Engineer: The target is a tetratricopeptide repeat protein from a Candidatus Lokiarchaeota archaeon.

Target sequence: MTNEIDSLKNILKQNNKDIDIWIKLGYAYIQNLEYIKAIGAYNEALKLNPEDAINWHNLGYVYYEIEAYDKAIIALNEAIKINPKLAISWRELSSIYNDIENFEKAIETSKKALEINDRDECIWTNLGSAYYNTKQYDKAITSLKKALEIVPNLKFTEKVLKLAENAKKAKFGSKF

Starting binder: MSFGFSKELRALGRELRALNKRVREGGISVREAQERLAAFIRENPGESRSFREEIEEFAAWLAEEEAKQ

This is the structural model for those sequences.
Amino acid sequence: MTNEIDSLKNILKQNNKDIDIWIKLGYAYIQNLEYIKAIGAYNEALKLNPEDAINWHNLGYVYYEIEAYDKAIIALNEAIKINPKLAISWRELSSIYNDIENFEKAIETSKKALEINDRDECIWTNLGSAYYNTKQYDKAITSLKKALEIVPNLKFTEKVLKLAENAKKAKFGSKF
Amino acid sequence: MSFGFSKELRALGRELRALNKRVREGGISVREAQERLAAFIRENPGESRSFREEIEEFAAWLAEEEAKQ
């Protein structure tokens, strides 16, 4: 039985200049946990059109999945250079900056993403997490509550909110 | 130390993809995959929104495969 990956590869053997098929192949490799091959497919698509902001974003996403943070940041910045209004790329940057503990840049990129799309609970959580990790507990609580207003029952967001509330309370309460 | 929301989401995303891969390779039945997908959604009611399109595509594929039986 031919799987989707084999079908896409056969199409590309006949015509390797079909950008949409390269992109579909990259996605299929991600779904099959074959991240190095996904990188290869997205690179082929970018050779054919280097001005595709979405493809730069996709490449950055896969680099992020394998924790190649420097390469992920480079690819996401290329996406933003081509399309500065691509909120998903700003969001992924904020996630990466939180992961590498550059909380100042996590805050900066989260705010940029929110200027474009203020209804993304992931961005609000990224911002709140960065505020928590810089001990800005009031700003953390505000941001994390906004995320929960958009989407209730976010387990991680609720965990950080409780940590921020306890940390704020401990600062104030320790004076007794 | 940071509490990385994206680390939690990436782990959930990998869990979802691993389930999809396993059923496509015949490692579990379509019915078992449907049950595990339902459990994934139930256990992650908020976070599942971040994977809505991926879940919908997977559920659609599972339904199509079930109909072949």

All structures and binding effects here are predicted by computation, not measured in a laboratory.

What does Glu43Pro do in the binder's second helix?

Analyst: The mutant is predicted to bind far worse, so the starting design remains the baseline. Glu43 uses its backbone to hydrogen-bond to the target's Lys155, and with proline the binder cannot be placed reliably. Proline restricts backbone geometry and has no amide hydrogen, so it may distort this stretch.

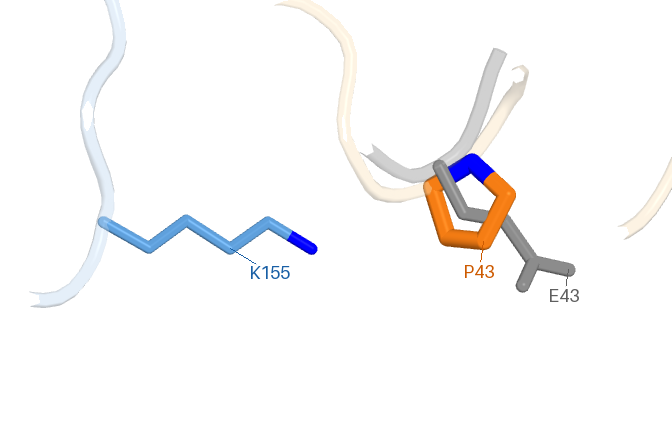
Glu43Pro beside target Lys155, with the old side chain gray, the new one orange and the target residue blue. Throughout, dashed lines are the polar contacts of just the one model drawn; some don't hold up in repeat predictions, and the text doesn't count them.

Engineer: What about Phe5Tyr, in the first helix?

Analyst: Predicted affinity is about the same, and Phe5 stays. Either ring rests against the target's Cys122, Thr125 and Phe156, which suggests that the aromatic surface does the work and the hydroxyl adds little. A new contact between binder Pro45 and target Asn153 brings no clear benefit.

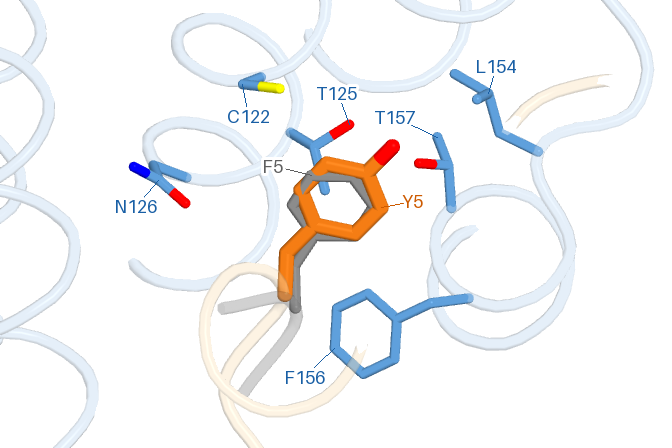
Phe5Tyr with target residues including Cys122, Thr125 and Phe156.

Engineer: How does Glu54Pro fare in the third helix?

Analyst: It is predicted to bind about as well as the baseline and is not kept. Glu54 only grazes the target's Gln31, and proline has no lasting partner. Elsewhere, binder Arg17 gains a hydrogen bond to target Tyr35. Proline often disrupts helices, and the contacts do not establish why it is tolerated here.

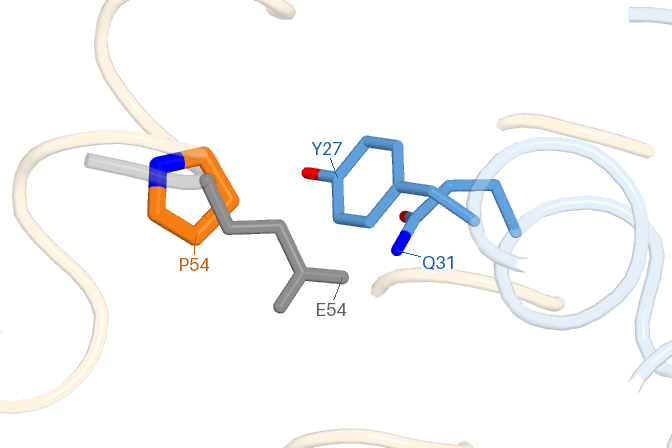
Glu54Pro with target Tyr27 and Gln31.

Engineer: And Ser50Val, in the same helix?

Analyst: Predicted binding is stronger, and this becomes the baseline. Serine only brushes the target's Glu121 and Cys122, whereas valine packs against Glu121. Its branched, nonpolar side chain probably fills the space beside the glutamate's carbon chain better. Binder Arg10 also gains a hydrogen bond to target Tyr64, which may contribute.

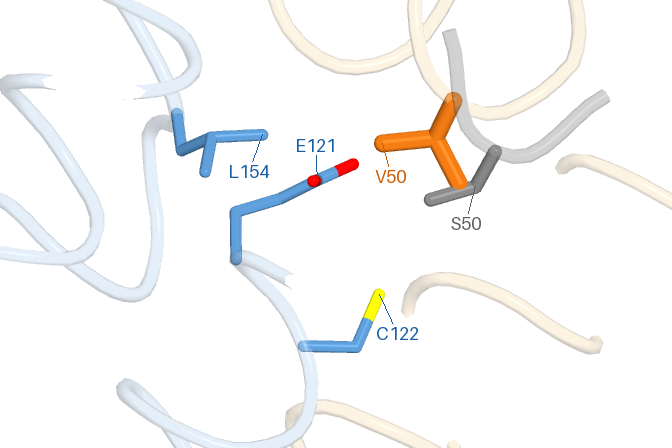
Ser50Val with target Glu121, Cys122 and Leu154.

Engineer: With Val50 in place, what does Glu47Arg do one turn earlier?

Analyst: Predicted affinity decreases sharply, so Glu47 stays. The glutamate lies against the target's Leu154 and Lys155 and hydrogen-bonds to the Lys155 backbone. With arginine, no dependable bound arrangement emerges. A likely reason is that it removes a hydrogen-bond acceptor and brings a longer, positive side chain close to a lysine.

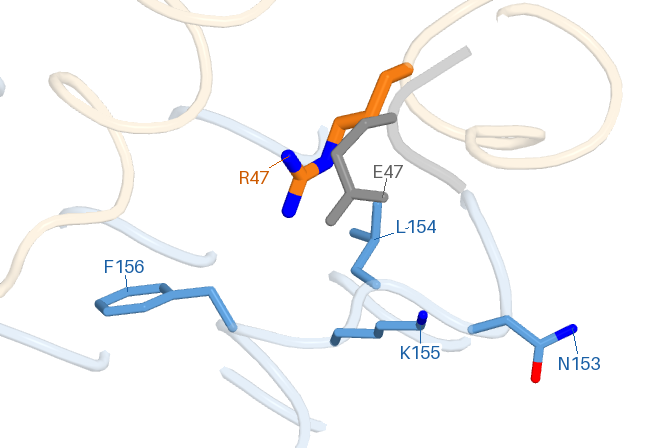
Glu47Arg with target Asn153, Leu154, Lys155 and Phe156.

Engineer: The next trial is Gly4Thr, in the loop before the first helix. What happens?

Analyst: This mutation is expected to enhance affinity, and it joins Val50 in the baseline. Glycine makes only glancing contact with the target's Phe156. Threonine sits against target Asp99 and hydrogen-bonds to it, while binder Ser6 gains hydrogen bonds to target Tyr64 and Asp99. A hydroxyl pairs well with a carboxylate, and replacing glycine may also steady the loop.

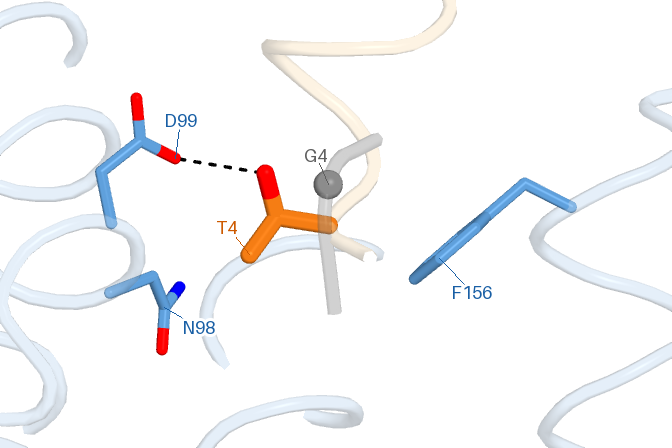
Gly4Thr with target Asn98, Asp99 and Phe156.

Engineer: What about Glu57Lys, in the third helix?

Analyst: Predicted binding hardly changes, and the baseline stands. Glu57 hydrogen-bonds to the target's Tyr27, while lysine finds no consistent partner. That bond apparently contributes little, perhaps because water can satisfy both groups equally well.

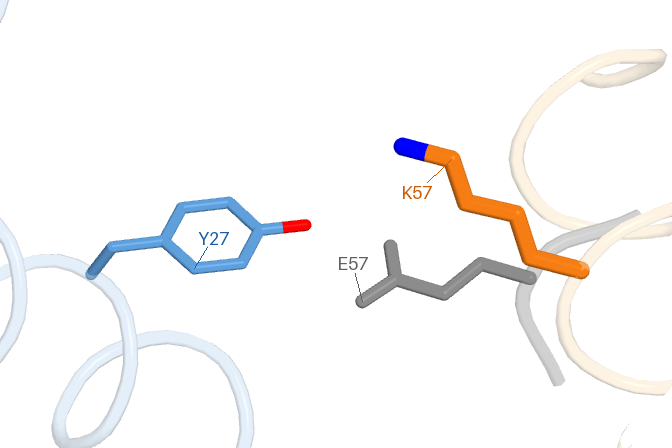
Glu57Lys with target Tyr27.

Engineer: And Phe3Trp, in the opening loop?

Analyst: By the model, it is about as likely to bind, so Phe3 stays. Phenylalanine rests on the target's Phe156, whereas the larger tryptophan only skims it. The extra ring surface adds no packing, and loosening this contact seems to cost little.

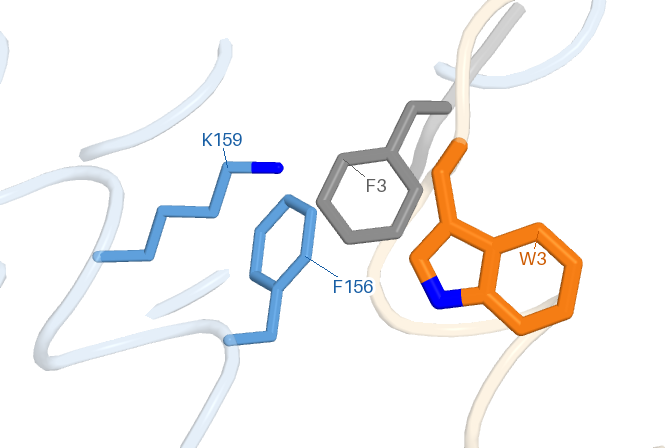
Phe3Trp with target Phe156 and Lys159.

Engineer: What does Lys21Glu do in the first helix?

Analyst: Predicted binding is weaker, and the mutation is dropped. Lys21 packs against the target's Asn32, but glutamate scarcely reaches Asn32 or its neighbour Leu33. Binder Arg17 also loses its hydrogen bond to target Tyr35. Lysine's longer reach may matter, although length and charge change together here.

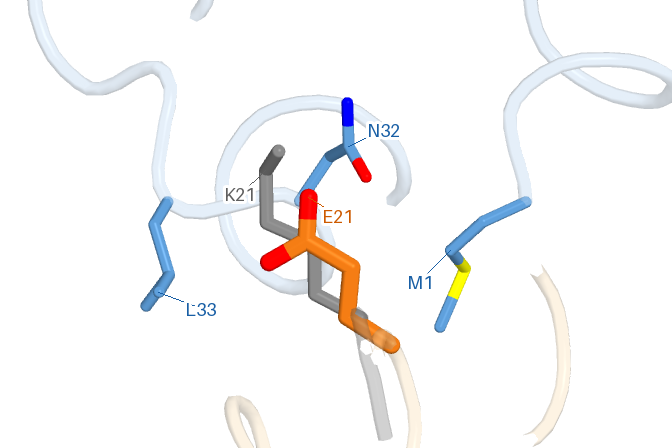
Lys21Glu with target Met1, Asn32 and Leu33.

Engineer: How about Gly46His, near the start of the third helix?

Analyst: It is predicted to bind far worse, so glycine stays. In this baseline, Gly46 lightly touches the target loop from Val151 to Leu154. Histidine packs against Val151, and other contacts shift. Binder Ser6 moves its packing from target Tyr64 to Ser95, and binder Glu54 meets target Gln31. The binder's Arg17 loses its bond to target Tyr35, and its Val50 leaves target Cys122. Such scattered changes suggest that the bulky ring pushes the whole binder out of position.

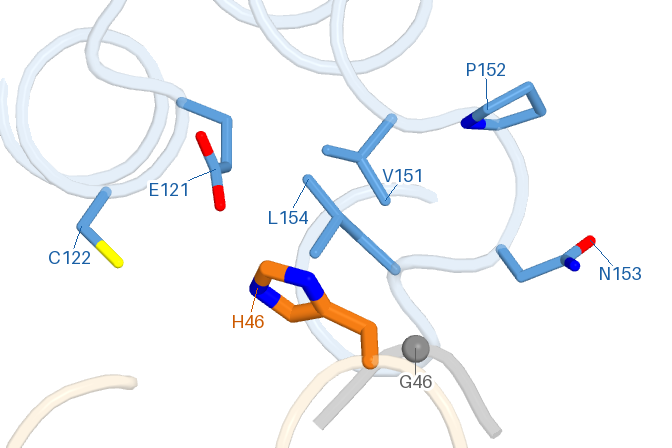
Gly46His with target Glu121, Cys122 and Val151 through Leu154.

Engineer: What happens with Asn44Ile, in the loop between the second and third helices?

Analyst: That is expected to reduce affinity, and Asn44 is retained. Asparagine hydrogen-bonds to the target's Lys155, whereas isoleucine has no polar side-chain group and makes no sustained contact. Losing the bond probably outweighs the new packing of binder Glu8 against target Phe156.

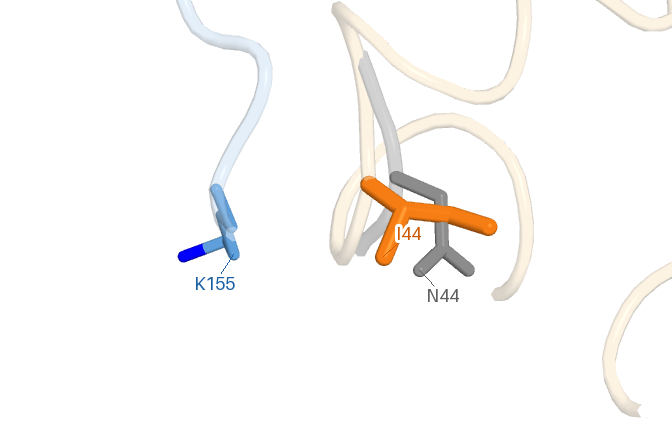
Asn44Ile with target Lys155.

Engineer: And Glu43Gln, at the end of the second helix?

Analyst: Predicted affinity is essentially unchanged, so Glu43 stays. Glutamine preserves the backbone hydrogen bond to the target's Lys155. Together with the proline trial, this suggests that backbone shape matters more here than charge.

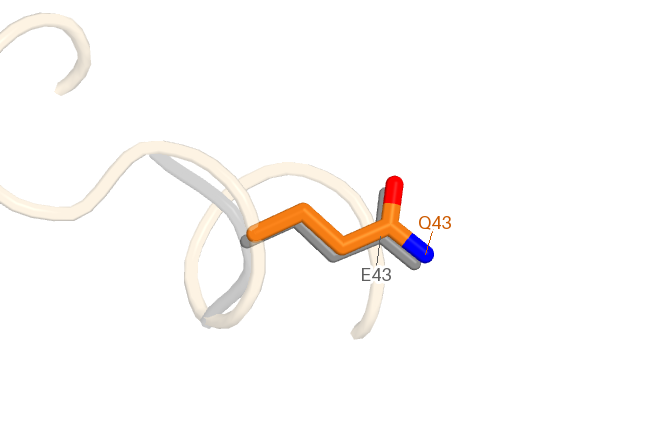
Glu43Gln, with no target residue close enough to be drawn.

Engineer: What does Ser6Gly do in the first helix?

Analyst: Predicted affinity increases, and Gly6 joins Thr4 and Val50 in the baseline. Serine packs against the target's Tyr64 and hydrogen-bonds to both Tyr64 and Asp99, while glycine only grazes them. These contacts do not explain the gain. Removing the side chain might relieve crowding or the cost of burying a hydroxyl, but that is conjecture.

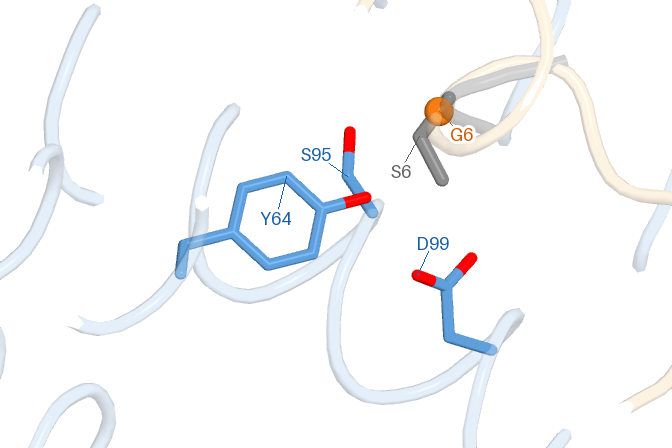
Ser6Gly with target Tyr64, Ser95 and Asp99.

Engineer: How does Arg14Lys fare, farther along that helix?

Analyst: It is predicted to bind about equally well and is not adopted. Both residues hydrogen-bond to the backbone of the target's Glu65. Lysine gives up arginine's salt bridge to Glu65 but packs against target Tyr35, so the two changes may offset each other.

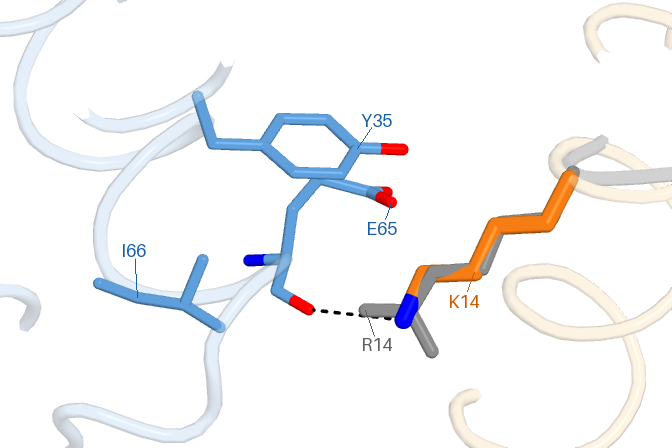
Arg14Lys with target Tyr35, Glu65 and Ile66.

Engineer: What about Gly46Thr, in the third helix?

Analyst: The mutant is less likely to bind, by the model, and Gly46 remains. In the current baseline, glycine forms a backbone-to-backbone hydrogen bond with the target's Asn153. Threonine also bonds to that backbone and packs against target Val151 and Asn153. As with histidine, though, binder Val50 loses target Cys122 while binder Glu54 gains packing against target Gln31. Both results suggest that a side chain here wedges the helix away from its preferred position.

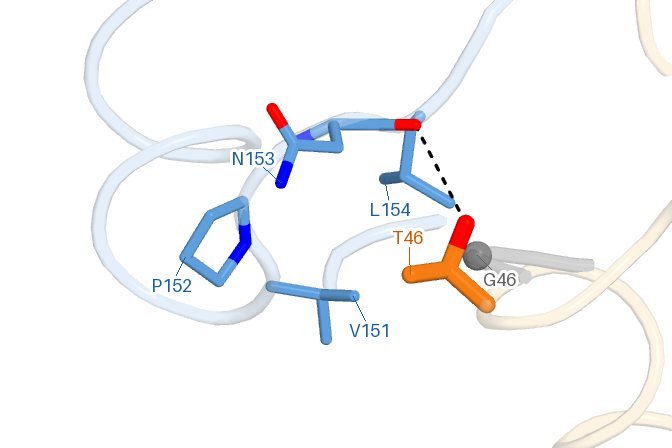
Gly46Thr with target Val151, Pro152, Asn153 and Leu154.

Engineer: And Ser29Asp, in the loop after the first helix?

Analyst: Predicted binding stays much the same, and the baseline is kept. Neither residue has a lasting contact with the target, so the added charge probably just faces solvent.

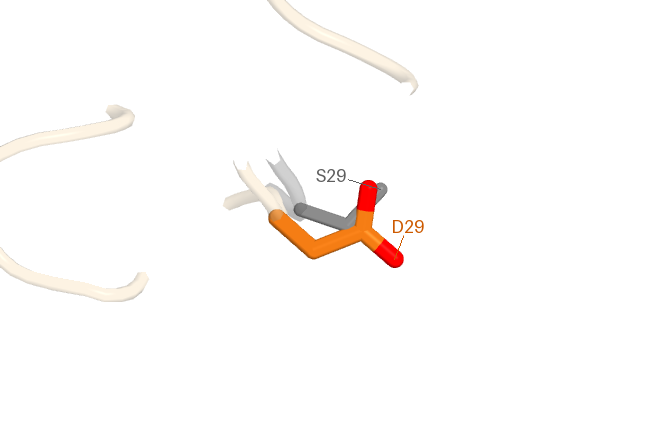
Ser29Asp, with no target residue near enough to show.

Engineer: What does Met1Ser do at the binder's amino terminus?

Analyst: It is expected to leave affinity about where it is, and it is not carried forward. Neither methionine nor serine consistently engages the target, which fits a loose chain end.

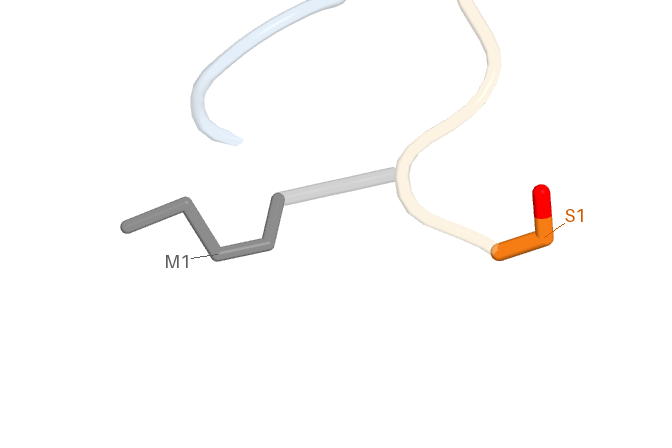
Met1Ser, with the old binder laid onto the new pose and no target residue close enough to draw.

Engineer: How about Glu53Arg, in the third helix?

Analyst: Predicted affinity holds steady, so Glu53 stays. Glutamate has no regular partner, and arginine only brushes the target's Tyr27. Unlike position 47, this site seems too peripheral for a charge reversal to matter.

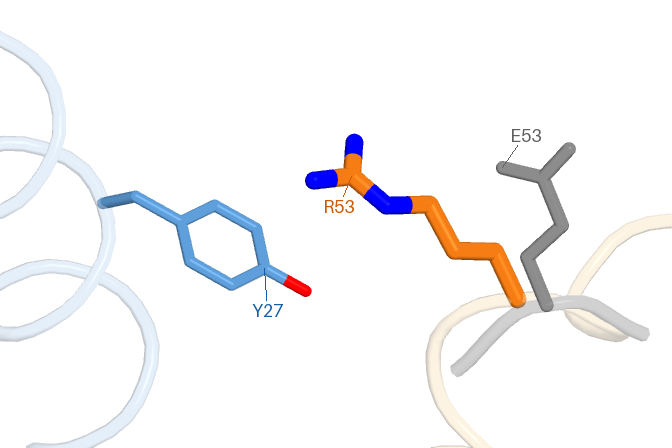
Glu53Arg with target Tyr27.

Engineer: Which design is best overall?

Analyst: Gly4Thr + Ser6Gly + Ser50Val, which is predicted to bind far better than the starting design and has a confidently modelled interface.

Final binder: MSFTFGKELRALGRELRALNKRVREGGISVREAQERLAAFIRENPGESRVFREEIEEFAAWLAEEEAKQ

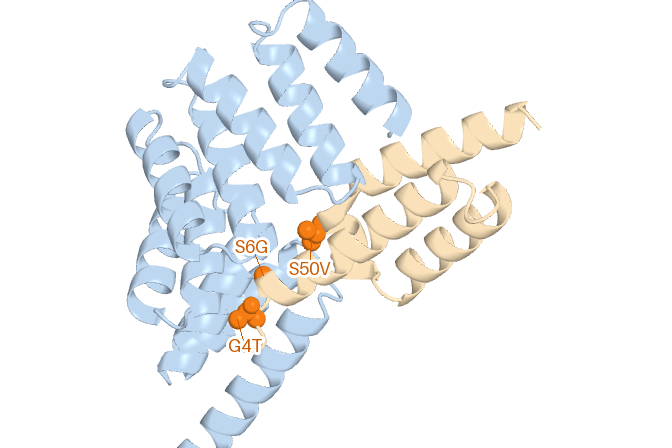
The whole final complex, with the target pale blue, the binder pale orange and the side chains that differ from the start as orange spheres.

Engineer: What does this target want from a binder?

Analyst: In and just before the binder's first helix, the predictions favor threonine at position 4 to bond with target Asp99, an aromatic ring at 5 against target Cys122, Thr125 and Phe156, and glycine over serine at 6. Positive side chains then meet an acidic surface: binder Arg10 forms salt bridges with target Glu67 and Asp99, and binder Arg14 and Arg17 with target Glu65. Lysine also serves at 14, while no trial varies 10 or 17. At 21, lysine is favored over glutamate beside target Asn32.

Along the target's stretch from Val151 to Lys155, the predictions favor an undisturbed backbone at binder position 43, hydrogen-bonding side chains such as Asn44 and Glu47, and glycine at 46. Just beyond, a small nonpolar side chain, Val50, fits against target Glu121 and Cys122.

The substitutions tried at binder positions 1, 3, 29, 53, 54 and 57 make little predicted difference. The changes to avoid, by the model, are proline at 43, a nonpolar replacement at 44, added bulk at 46 and charge reversals at 21 or 47.